# Fitting a minibinder to a bacterial peroxiredoxin

The surface this binder covers has a greasy middle, made of proline, phenylalanine, alanine, isoleucine and methionine, with arginines and a glutamate around it. It belongs to a bacterial thioredoxin-dependent peroxiredoxin, an enzyme that reduces peroxides.

The target: MTRLENGQIFPSLQLPLVGGGTLSVPEDLEGSYGVVLVYRGAWCPFCNAQLAAFGRATDSLEGAGIRVVALSADDEQAGRELIDKRHLSFPVAHSADVEKVAGALGAYVNDEPAYLQSTGFVLGPDGAVVTAVYSSGAIGRLMPEDVVGLVTHLKQG

The 81-residue starting binder: HNNSDFYFRFPPGDNPIKILERIIFSMDDEIAQQILEIMDELDKLPKSERSGVEIKLKNVSDESKETFKKRYEEVKKELGL

Predicted structure:
């Protein structure tokens, strides 16, 4: 299992989107700074809090030129309910293959029930990892203020 | 340690949702779920009606009350409030 390092090109992943279509990362984010949020599931209050915070930060993120996508092993119905409940305006992918995604990203997993632990990436416009946050559990994740601050700083330099 | 209800009033000028967004990660799952529900209720209010609100958390240990109060003060500094 190999974690992504800063400067590495994010591996190509395709996942079904809530509402139809396919999320293709990093391709769908290229041309802008991107945030990829891997969350444990809609059952997790910490994931709800994180995703809701990103939803509330839509204007700040857009103003900084940052796109957000989220993904989990949840099924489409759970993803749809999460979008509706938290008023999310960014794409949410569902039905992630836990073993395949963890192998590609180096994410921690819970074995039974199978789900991906919280993992976050900021990607540059070329799809390269700018920063990665790996958690072995419920806590430790990207938050919108940190992402906006980081990207704003990078654009100035 | 007997658990009890915990009441907390945000002074006028606080942004309760922004503060709770940060406190929630220092709490256990049961209290975190209550905080999430409180943020949902506050989100339904116009911003002008969120000032000076009091919240209630049920079944809170003394240790968790102290954690909440400590995190409140830390978060206020982090947010520049």
């Amino acid at each position: 299992m190999t974690r992504l390092e800063n400067g590495q090109i994010f591996p190509s992943l395709q996942l079904p989107l809530v509402g139809g279509g396919t999320l293709s990362v990093p391709e769908d984010l290229e041309g802008s700074y991107g945030v990829v949020l891997v969350y444990r599931g809609a059952w997790c209050p910490f994931c709800n809090a994180q995703l809701a915070a990103f939803g509330r930060a839509t204007d700040s993120l857009e103003g900084a030129g940052i796109r957000v996508v989220a993904l989990s092993a949840d099924d489409e119905q759970a993803g749809r309910e999460l979008i509706d409940k938290r008023h999310l305006s960014f794409p949410v992918a569902h039905s992630a293959d836990v073993e395949k995604v963890a192998g590609a990203l180096g994410a921690y997993v819970n074995d039974e029930p199978a789900y991906l632990q919280s993992t976050g990436f900021v990607l540059g416009p070329d799809g390269a990892v700018v920063t990665a946050v790996y958690s072995s559990g419920a806590i430790g994740r990207l938050m919108p203020e940190d992402v906006v601050g980081l990207v704003t700083h990078l654009k100035q330099g | 340690h007997n658990n009890s209800d915990f009441y907390f009033r945000f002074p006028p000028g606080d942004n309760p949702i922004k503060i709770l967004e940060r406190i929630i990660f220092s709490m256990d799952d049961e209290i975190a779920q209550q905080i999430l529900e409180i943020m949902d209720e506050l989100d339904k209010l116009p911003k002008s009606e969120r000032s000076g609100v009091e919240i209630k958390l049920k079944n809170v240990s003394d240790e968790s009350k102290e954690t909440f109060k400590k995190r409140y003060e830390e978060v206020k500094k982090e947010l520049g409030l």

All structures and outcomes here are a model's predictions, and real binding could differ.

The binder's first helix lays Ile24 and Phe25 on the greasy patch, and its second covers the target's Pro45 with Ala32 and Leu36. Each mutant is built on, and compared with, the best design so far, called the template. Edited residues always belong to the binder, and the partners they touch belong to the target.

## The patch around the target's Phe46

Does Phe25Leu/Ala32Arg/Gln33Arg give the target a stronger predicted partner? In the template, Phe25 rests against Phe46, Ile139, Arg141 and Met143, Ala32 sits on Pro45 and Phe46, and Gln33 grazes Pro45. No, a far weaker one, with no reliable placement on the target. Shrinking an aromatic and adding bulky charges beside a nonpolar patch could both hurt.

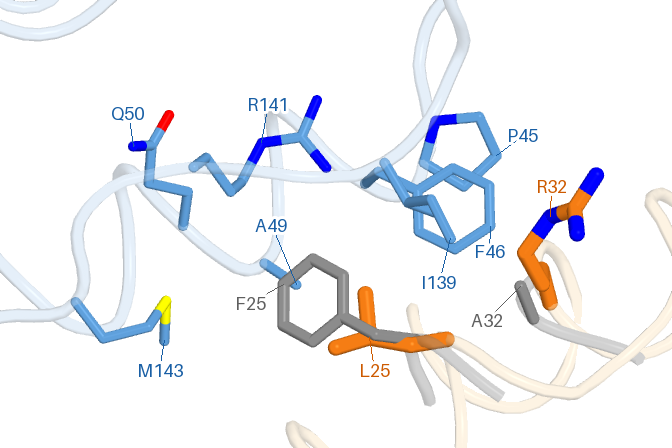
Phe25Leu and Ala32Arg near the target's Pro45, Phe46 and Met143, with old side chains gray, new ones orange and target residues blue. Only one of the repeated predictions is pictured each time, with dashes for its possible hydrogen bonds; the text goes by what most predictions agree on, which may be fewer bonds.

Is predicted binding lower or higher after Glu21Gln/Ala32Tyr? Glu21 lies against Ala53 and forms a salt bridge with Arg56, though it is also near the like-charged Glu145; Ala32 covers Pro45 and Phe46. Much lower, and the model cannot settle on a complex. Glutamine gives up the charge pairing, while tyrosine may be too large for alanine's place.

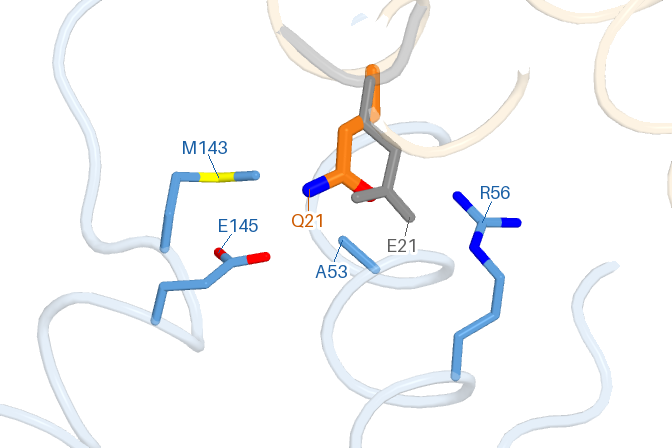
Glu21Gln, laid onto the template's pose, with the target's Ala53, Arg56 and Glu145.

## The second helix, from the target's Arg56 to its Pro45

Might Pro11Lys/Asp43Glu be expected to bind more poorly? Pro11 is in a loop with no lasting target contact, and Asp43 pairs with Arg56. No, it should bind better, and it becomes the template. Glu43 keeps the salt bridge, and Lys11 makes no steady contact either. Glutamate's extra reach may suit the pairing, but the loop edit could matter too.

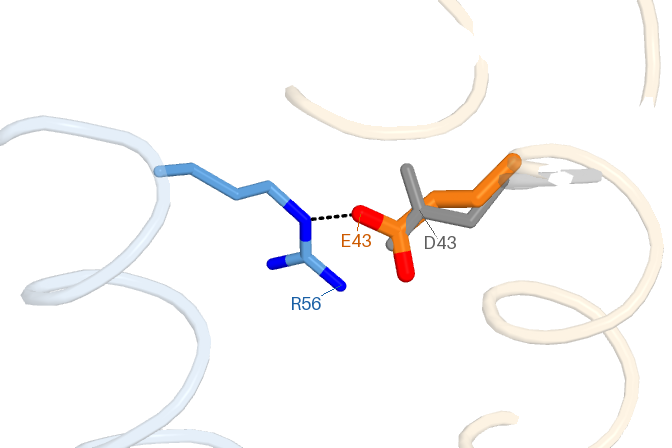
Asp43Glu beside the target's Arg56.

Does Ala32Val/Leu36Lys/Asp40Thr leave predicted affinity intact? Ala32 sits on Pro45 and Phe46, Leu36 fits against Pro45, Asn48, Ala49 and Arg86, and Asp40 pairs with Arg86. No, it drops sharply, and no convincing complex emerges. Removing an acid and adding a lysine next to that arginine probably turns attraction into repulsion, and valine may add crowding.

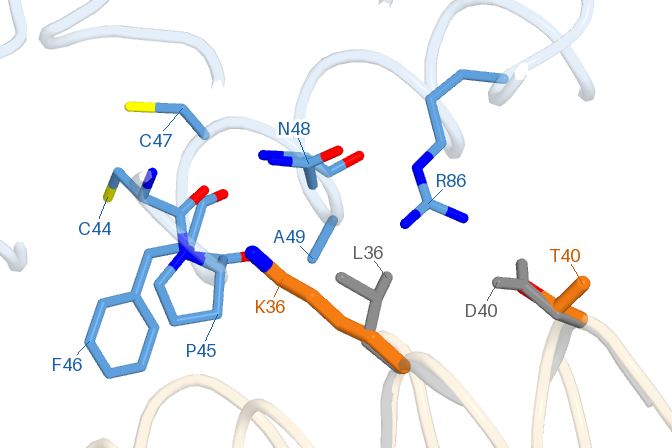
Leu36Lys and Asp40Thr, laid onto the template's pose, near the target's Pro45, Asn48 and Arg86.

What is the call on Arg22Met/Asp29Glu/Leu36Met: keep, cut or indifferent? Arg22 only brushes Glu145, Asp29 skims Pro45 and Phe46, and Leu36 lies between Pro45 and Arg86. Cut, as predicted binding worsens. Glu29 settles onto Pro45 and Phe46, but Met36 loses Pro45 and Met22 has no steady partner. The binder's Ile17 and Glu21 also stop packing against Arg56, so the losses may outweigh the gain.

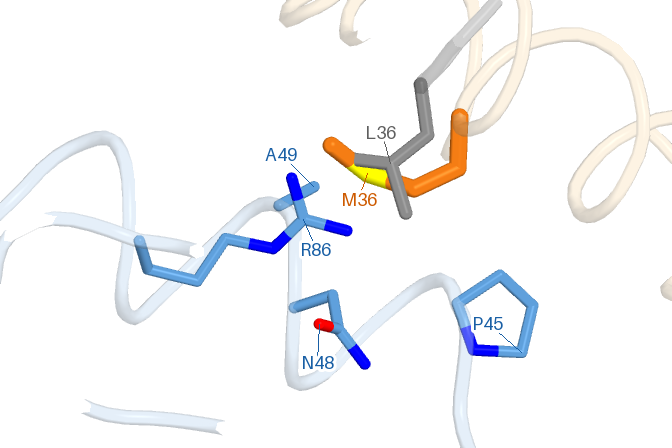
Leu36Met with the target's Pro45, Asn48, Ala49 and Arg86.

Would Asp29Gln/Ala32Leu make a stronger partner in the model? Asp29 is at the fringe of Pro45 and Phe46, while Ala32 lies directly on them. No, a much weaker one. Yet Leu32 still touches both, Gln29 meets Pro45, and the binder's Arg22 gains a salt bridge to the target's Asp146. These contacts do not explain the drop, though leucine might wedge the helix outward.

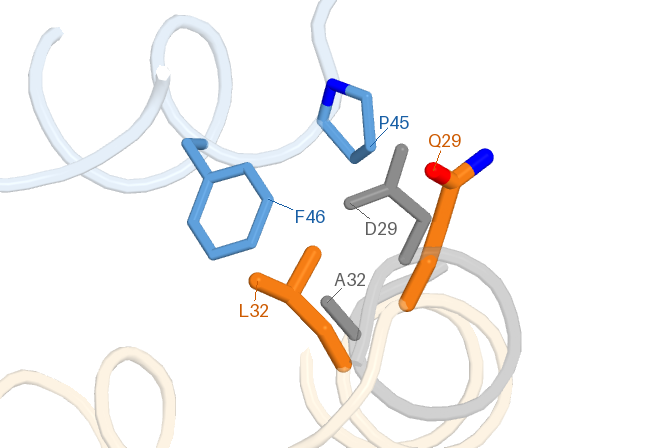
Ala32Leu and Asp29Gln against the target's Pro45 and Phe46.

Does computed binding go down or up with Gln33Met/Leu36Ala? Gln33 hardly reaches Pro45, whereas Leu36 covers Pro45, Asn48, Ala49 and Arg86. Far down, leaving no trustworthy binding arrangement. Alanine probably leaves a hollow where leucine was, although methionine's share of the loss is unknown.

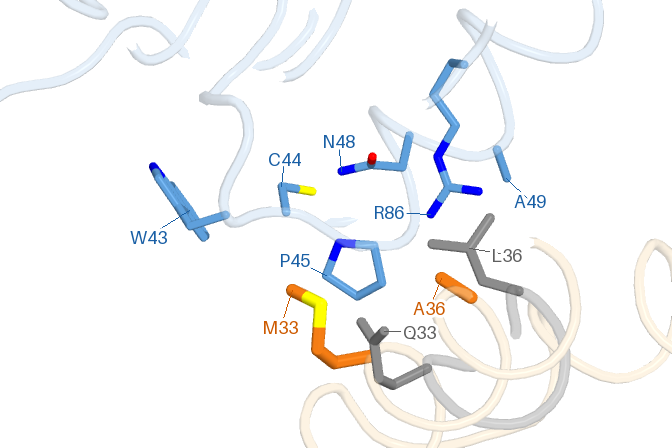
Leu36Ala and Gln33Met near the target's Pro45, Asn48, Ala49 and Arg86.

## The first helix and the target's charged rim

Should we expect poorer binding from Arg22Asn/Met27Leu? Arg22 makes glancing contact with Glu145, as the loop residue Met27 does with Phe46. Yes, poorer binding is expected. Both replacements keep those faint contacts, so the cause is unclear. Losing a positive charge near Glu145 is one possibility, shared with the earlier Arg22Met mutant.

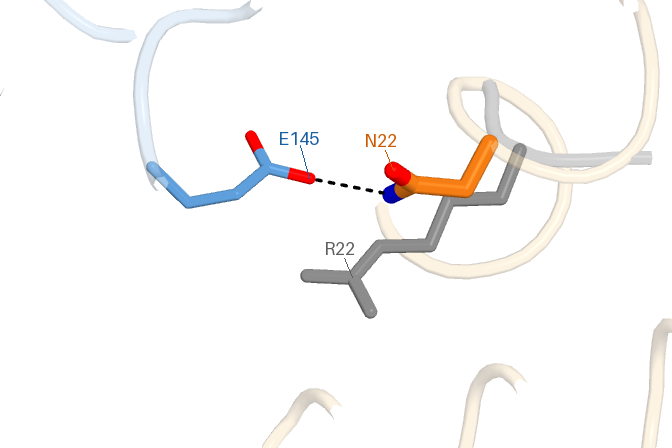
Arg22Asn beside the target's Glu145.

Does modelled affinity survive Glu21Ala/Glu43Pro? Both glutamates form salt bridges with Arg56, and Glu21 also leans on Ala53. No, it falls steeply, and the binder's position becomes uncertain. Arg56 loses both acidic partners, and proline, which lacks a backbone amide hydrogen, may also disrupt the second helix.

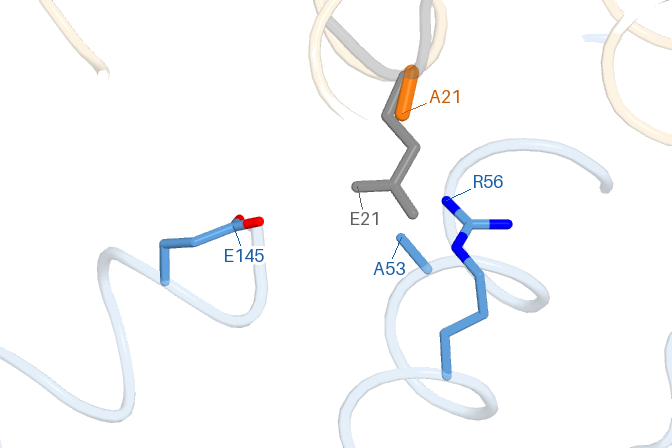
Glu21Ala with the target's Ala53, Arg56 and Glu145.

Keep, cut or shrug at Glu21Lys/Asp29Ser/Leu36Ile? Glu21 pairs with Arg56, Asp29 skims Pro45 and Phe46, and Leu36 spans Pro45 to Arg86. Cut: predicted binding is far worse, with no dependable docking. Lysine could favor the nearby Glu145 but would repel Arg56, and isoleucine, branched close to the backbone, may fit less well than leucine.

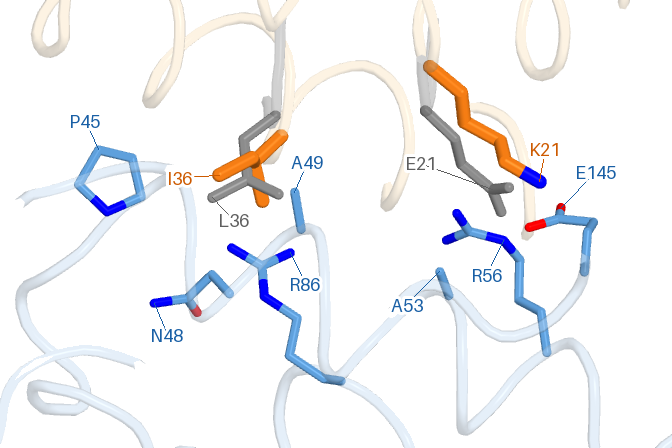
Leu36Ile and Glu21Lys near the target's Pro45, Arg56, Arg86 and Glu145.

## The target's Phe46, Pro45 and Arg86

Is Phe25Leu/Asp40Trp predicted to be a stronger partner? Phe25 nestles against Phe46, Arg141 and Met143, and Asp40 pairs with Arg86. No, a far weaker one, which the model cannot place with confidence. Leucine offers less surface than the ring, and tryptophan cannot form the salt bridge. Both Phe25Leu mutants fare badly, but each carries other plausible causes.

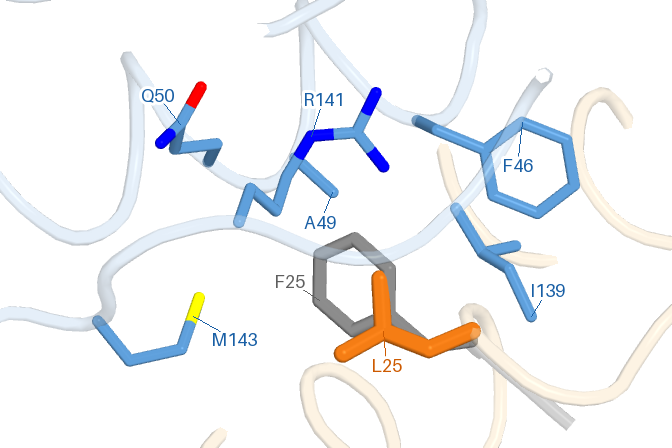
Phe25Leu among the target's Phe46, Ile139, Arg141 and Met143.

Is expected binding lower or higher with Asp29Glu/Gln33Val? Both old residues just graze Pro45, and Asp29 also skims Phe46. Higher, so this is the new template. Glu29 and Val33 both press against Pro45, whose nonpolar ring plausibly suits valine and the carbon stem of glutamate. Asp29Glu also appeared in a weaker mutant, so its benefit alone is unproven.

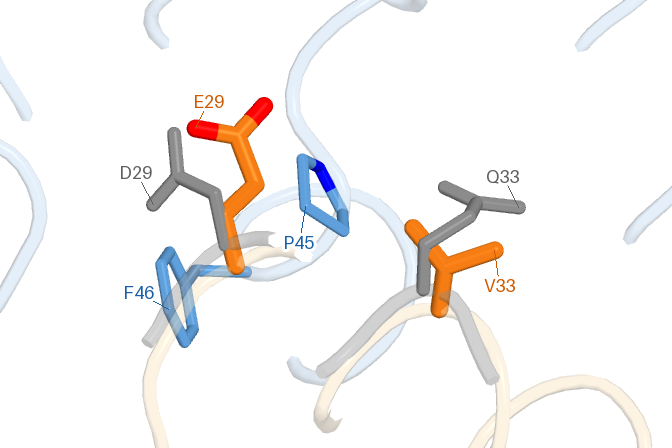
Asp29Glu and Gln33Val by the target's Pro45 and Phe46.

## The edges at the target's Glu145 and Arg56

Might Lys18Arg/Asp40Glu be expected to bind worse? Lys18 forms a salt bridge with Glu145, and Asp40 forms one with Arg86. No, binding should be similar, and the template stays. Glu40 keeps its pairing, while Arg18 only brushes Glu145. Unless the edits offset each other, either acid serves at position 40 and the bridge from position 18 matters little.

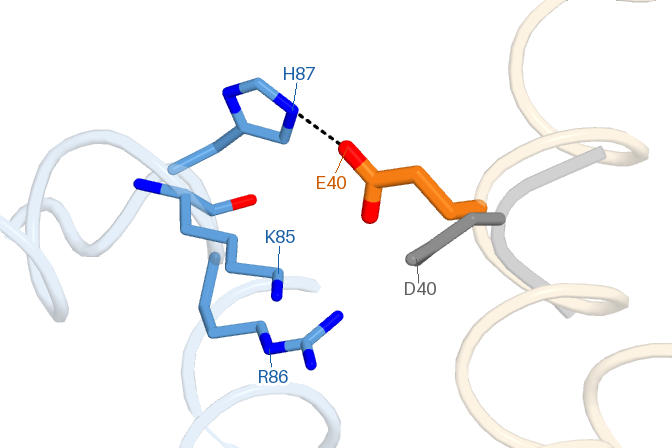
Asp40Glu with the target's Lys85, Arg86 and His87.

Is predicted affinity preserved by Lys18His/Glu21Arg? Lys18 pairs with Glu145, while Glu21 touches Ala53 and pairs with Arg56. No, it drops a long way. His18 has no steady contact, and Arg21 puts a positive charge beside Arg56. The binder's Ile17 loses Arg56, and its Phe25 loses Gln50 and Arg141. Its Glu29 and Asp40 gain bridges to the target's Arg40 and Lys85, respectively, suggesting that repulsion shifts the binder.

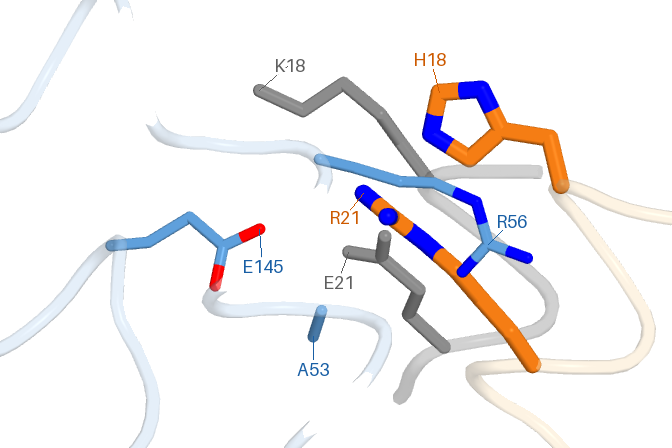
Glu21Arg and Lys18His near the target's Ala53, Arg56 and Glu145.

Is Lys18Tyr/Met27Gln/Met39Val a keep, a cut or a toss-up? Lys18 bridges to Glu145, while Met27 and Met39 lightly touch Phe46 and Arg56, respectively. Keep: predicted binding improves, and this becomes the template. Each new residue only grazes its predecessor's partner. Elsewhere, the binder's Arg22 gains Met143 and its Ile24 gains Pro45 and Phe46, while its Glu21 loses Ala53 and its Leu36 loses Ala49. The benefit may come from reseating the first helix, and no single edit can claim it.

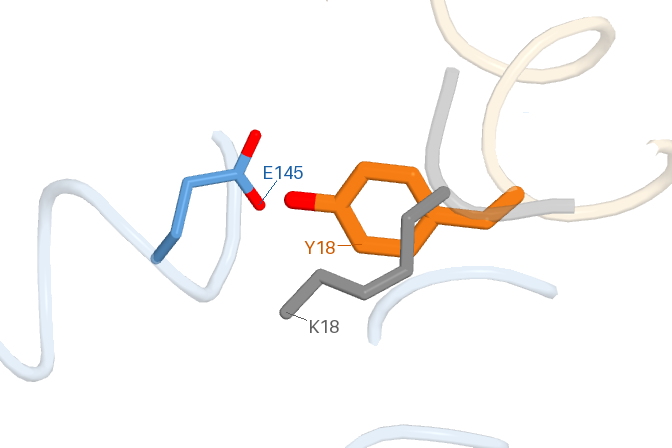
Lys18Tyr beside the target's Glu145.

Does Ile17Trp/Val39Ile offer the target a stronger partner in the model? Ile17 rests on Arg56, which Val39 just brushes. No, a much weaker one. Neither new residue holds a target contact, and the binder's Arg22 loses Met143 while its Phe25 loses Gln50. Tryptophan's bulk may disturb the helix's seating. Size alone is less convincing at position 39, which previously held methionine.

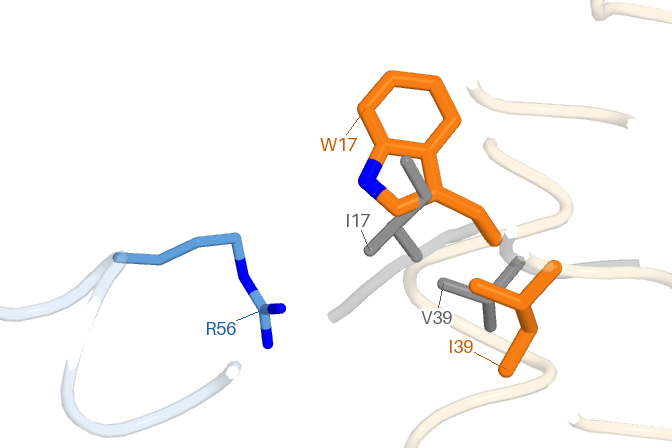
Ile17Trp and Val39Ile near the target's Arg56.

## The whole interface

The best design carries Pro11Lys/Lys18Tyr/Met27Gln/Asp29Glu/Gln33Val/Met39Val/Asp43Glu. It is predicted to bind far better than the start, and the model is confident of its interface.

Its sequence: HNNSDFYFRFKPGDNPIYILERIIFSQDEEIAVQILEIVDELEKLPKSERSGVEIKLKNVSDESKETFKKRYEEVKKELGL

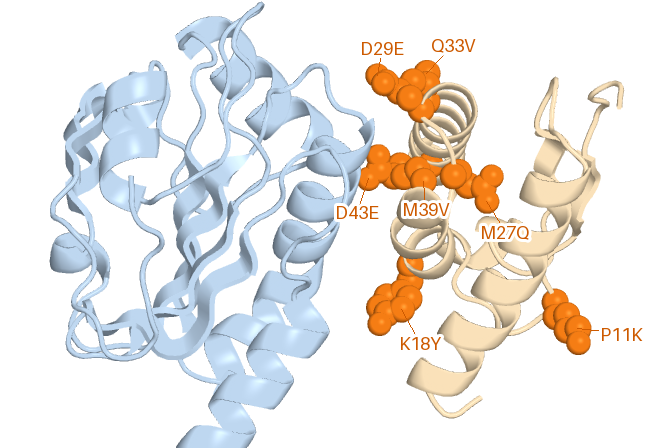
The final complex, with the target pale blue, the binder pale orange and side chains that differ from the start as orange spheres.

So what does this target want? Because the edits came in groups, each preference is an inference. In the middle, the predictions favor close nonpolar packing: the binder's Phe25 against the target's Phe46, Ile139 and Met143, and its Ile24, Ala32, Val33 and Leu36 around the target's Pro45, with Glu29 alongside. Position 32 seems to need a small side chain and position 36 the shape of leucine, since every mutant changing either is predicted to bind worse.

At the rim, the predictions favor complementary charge. The binder's Glu21 and Glu43 pair with the target's Arg56, which its Ile17 also touches. Its Asp40 pairs with the target's Lys85 and Arg86, and glutamate appears acceptable there. Its Arg22 ends up on the target's Met143 and bridged to Glu145, while position 18 can do without a charge.

The predictions argue against removing those acids, placing positive charges at binder positions 21 or 36, shrinking Phe25, or adding bulk at positions 17 or 32.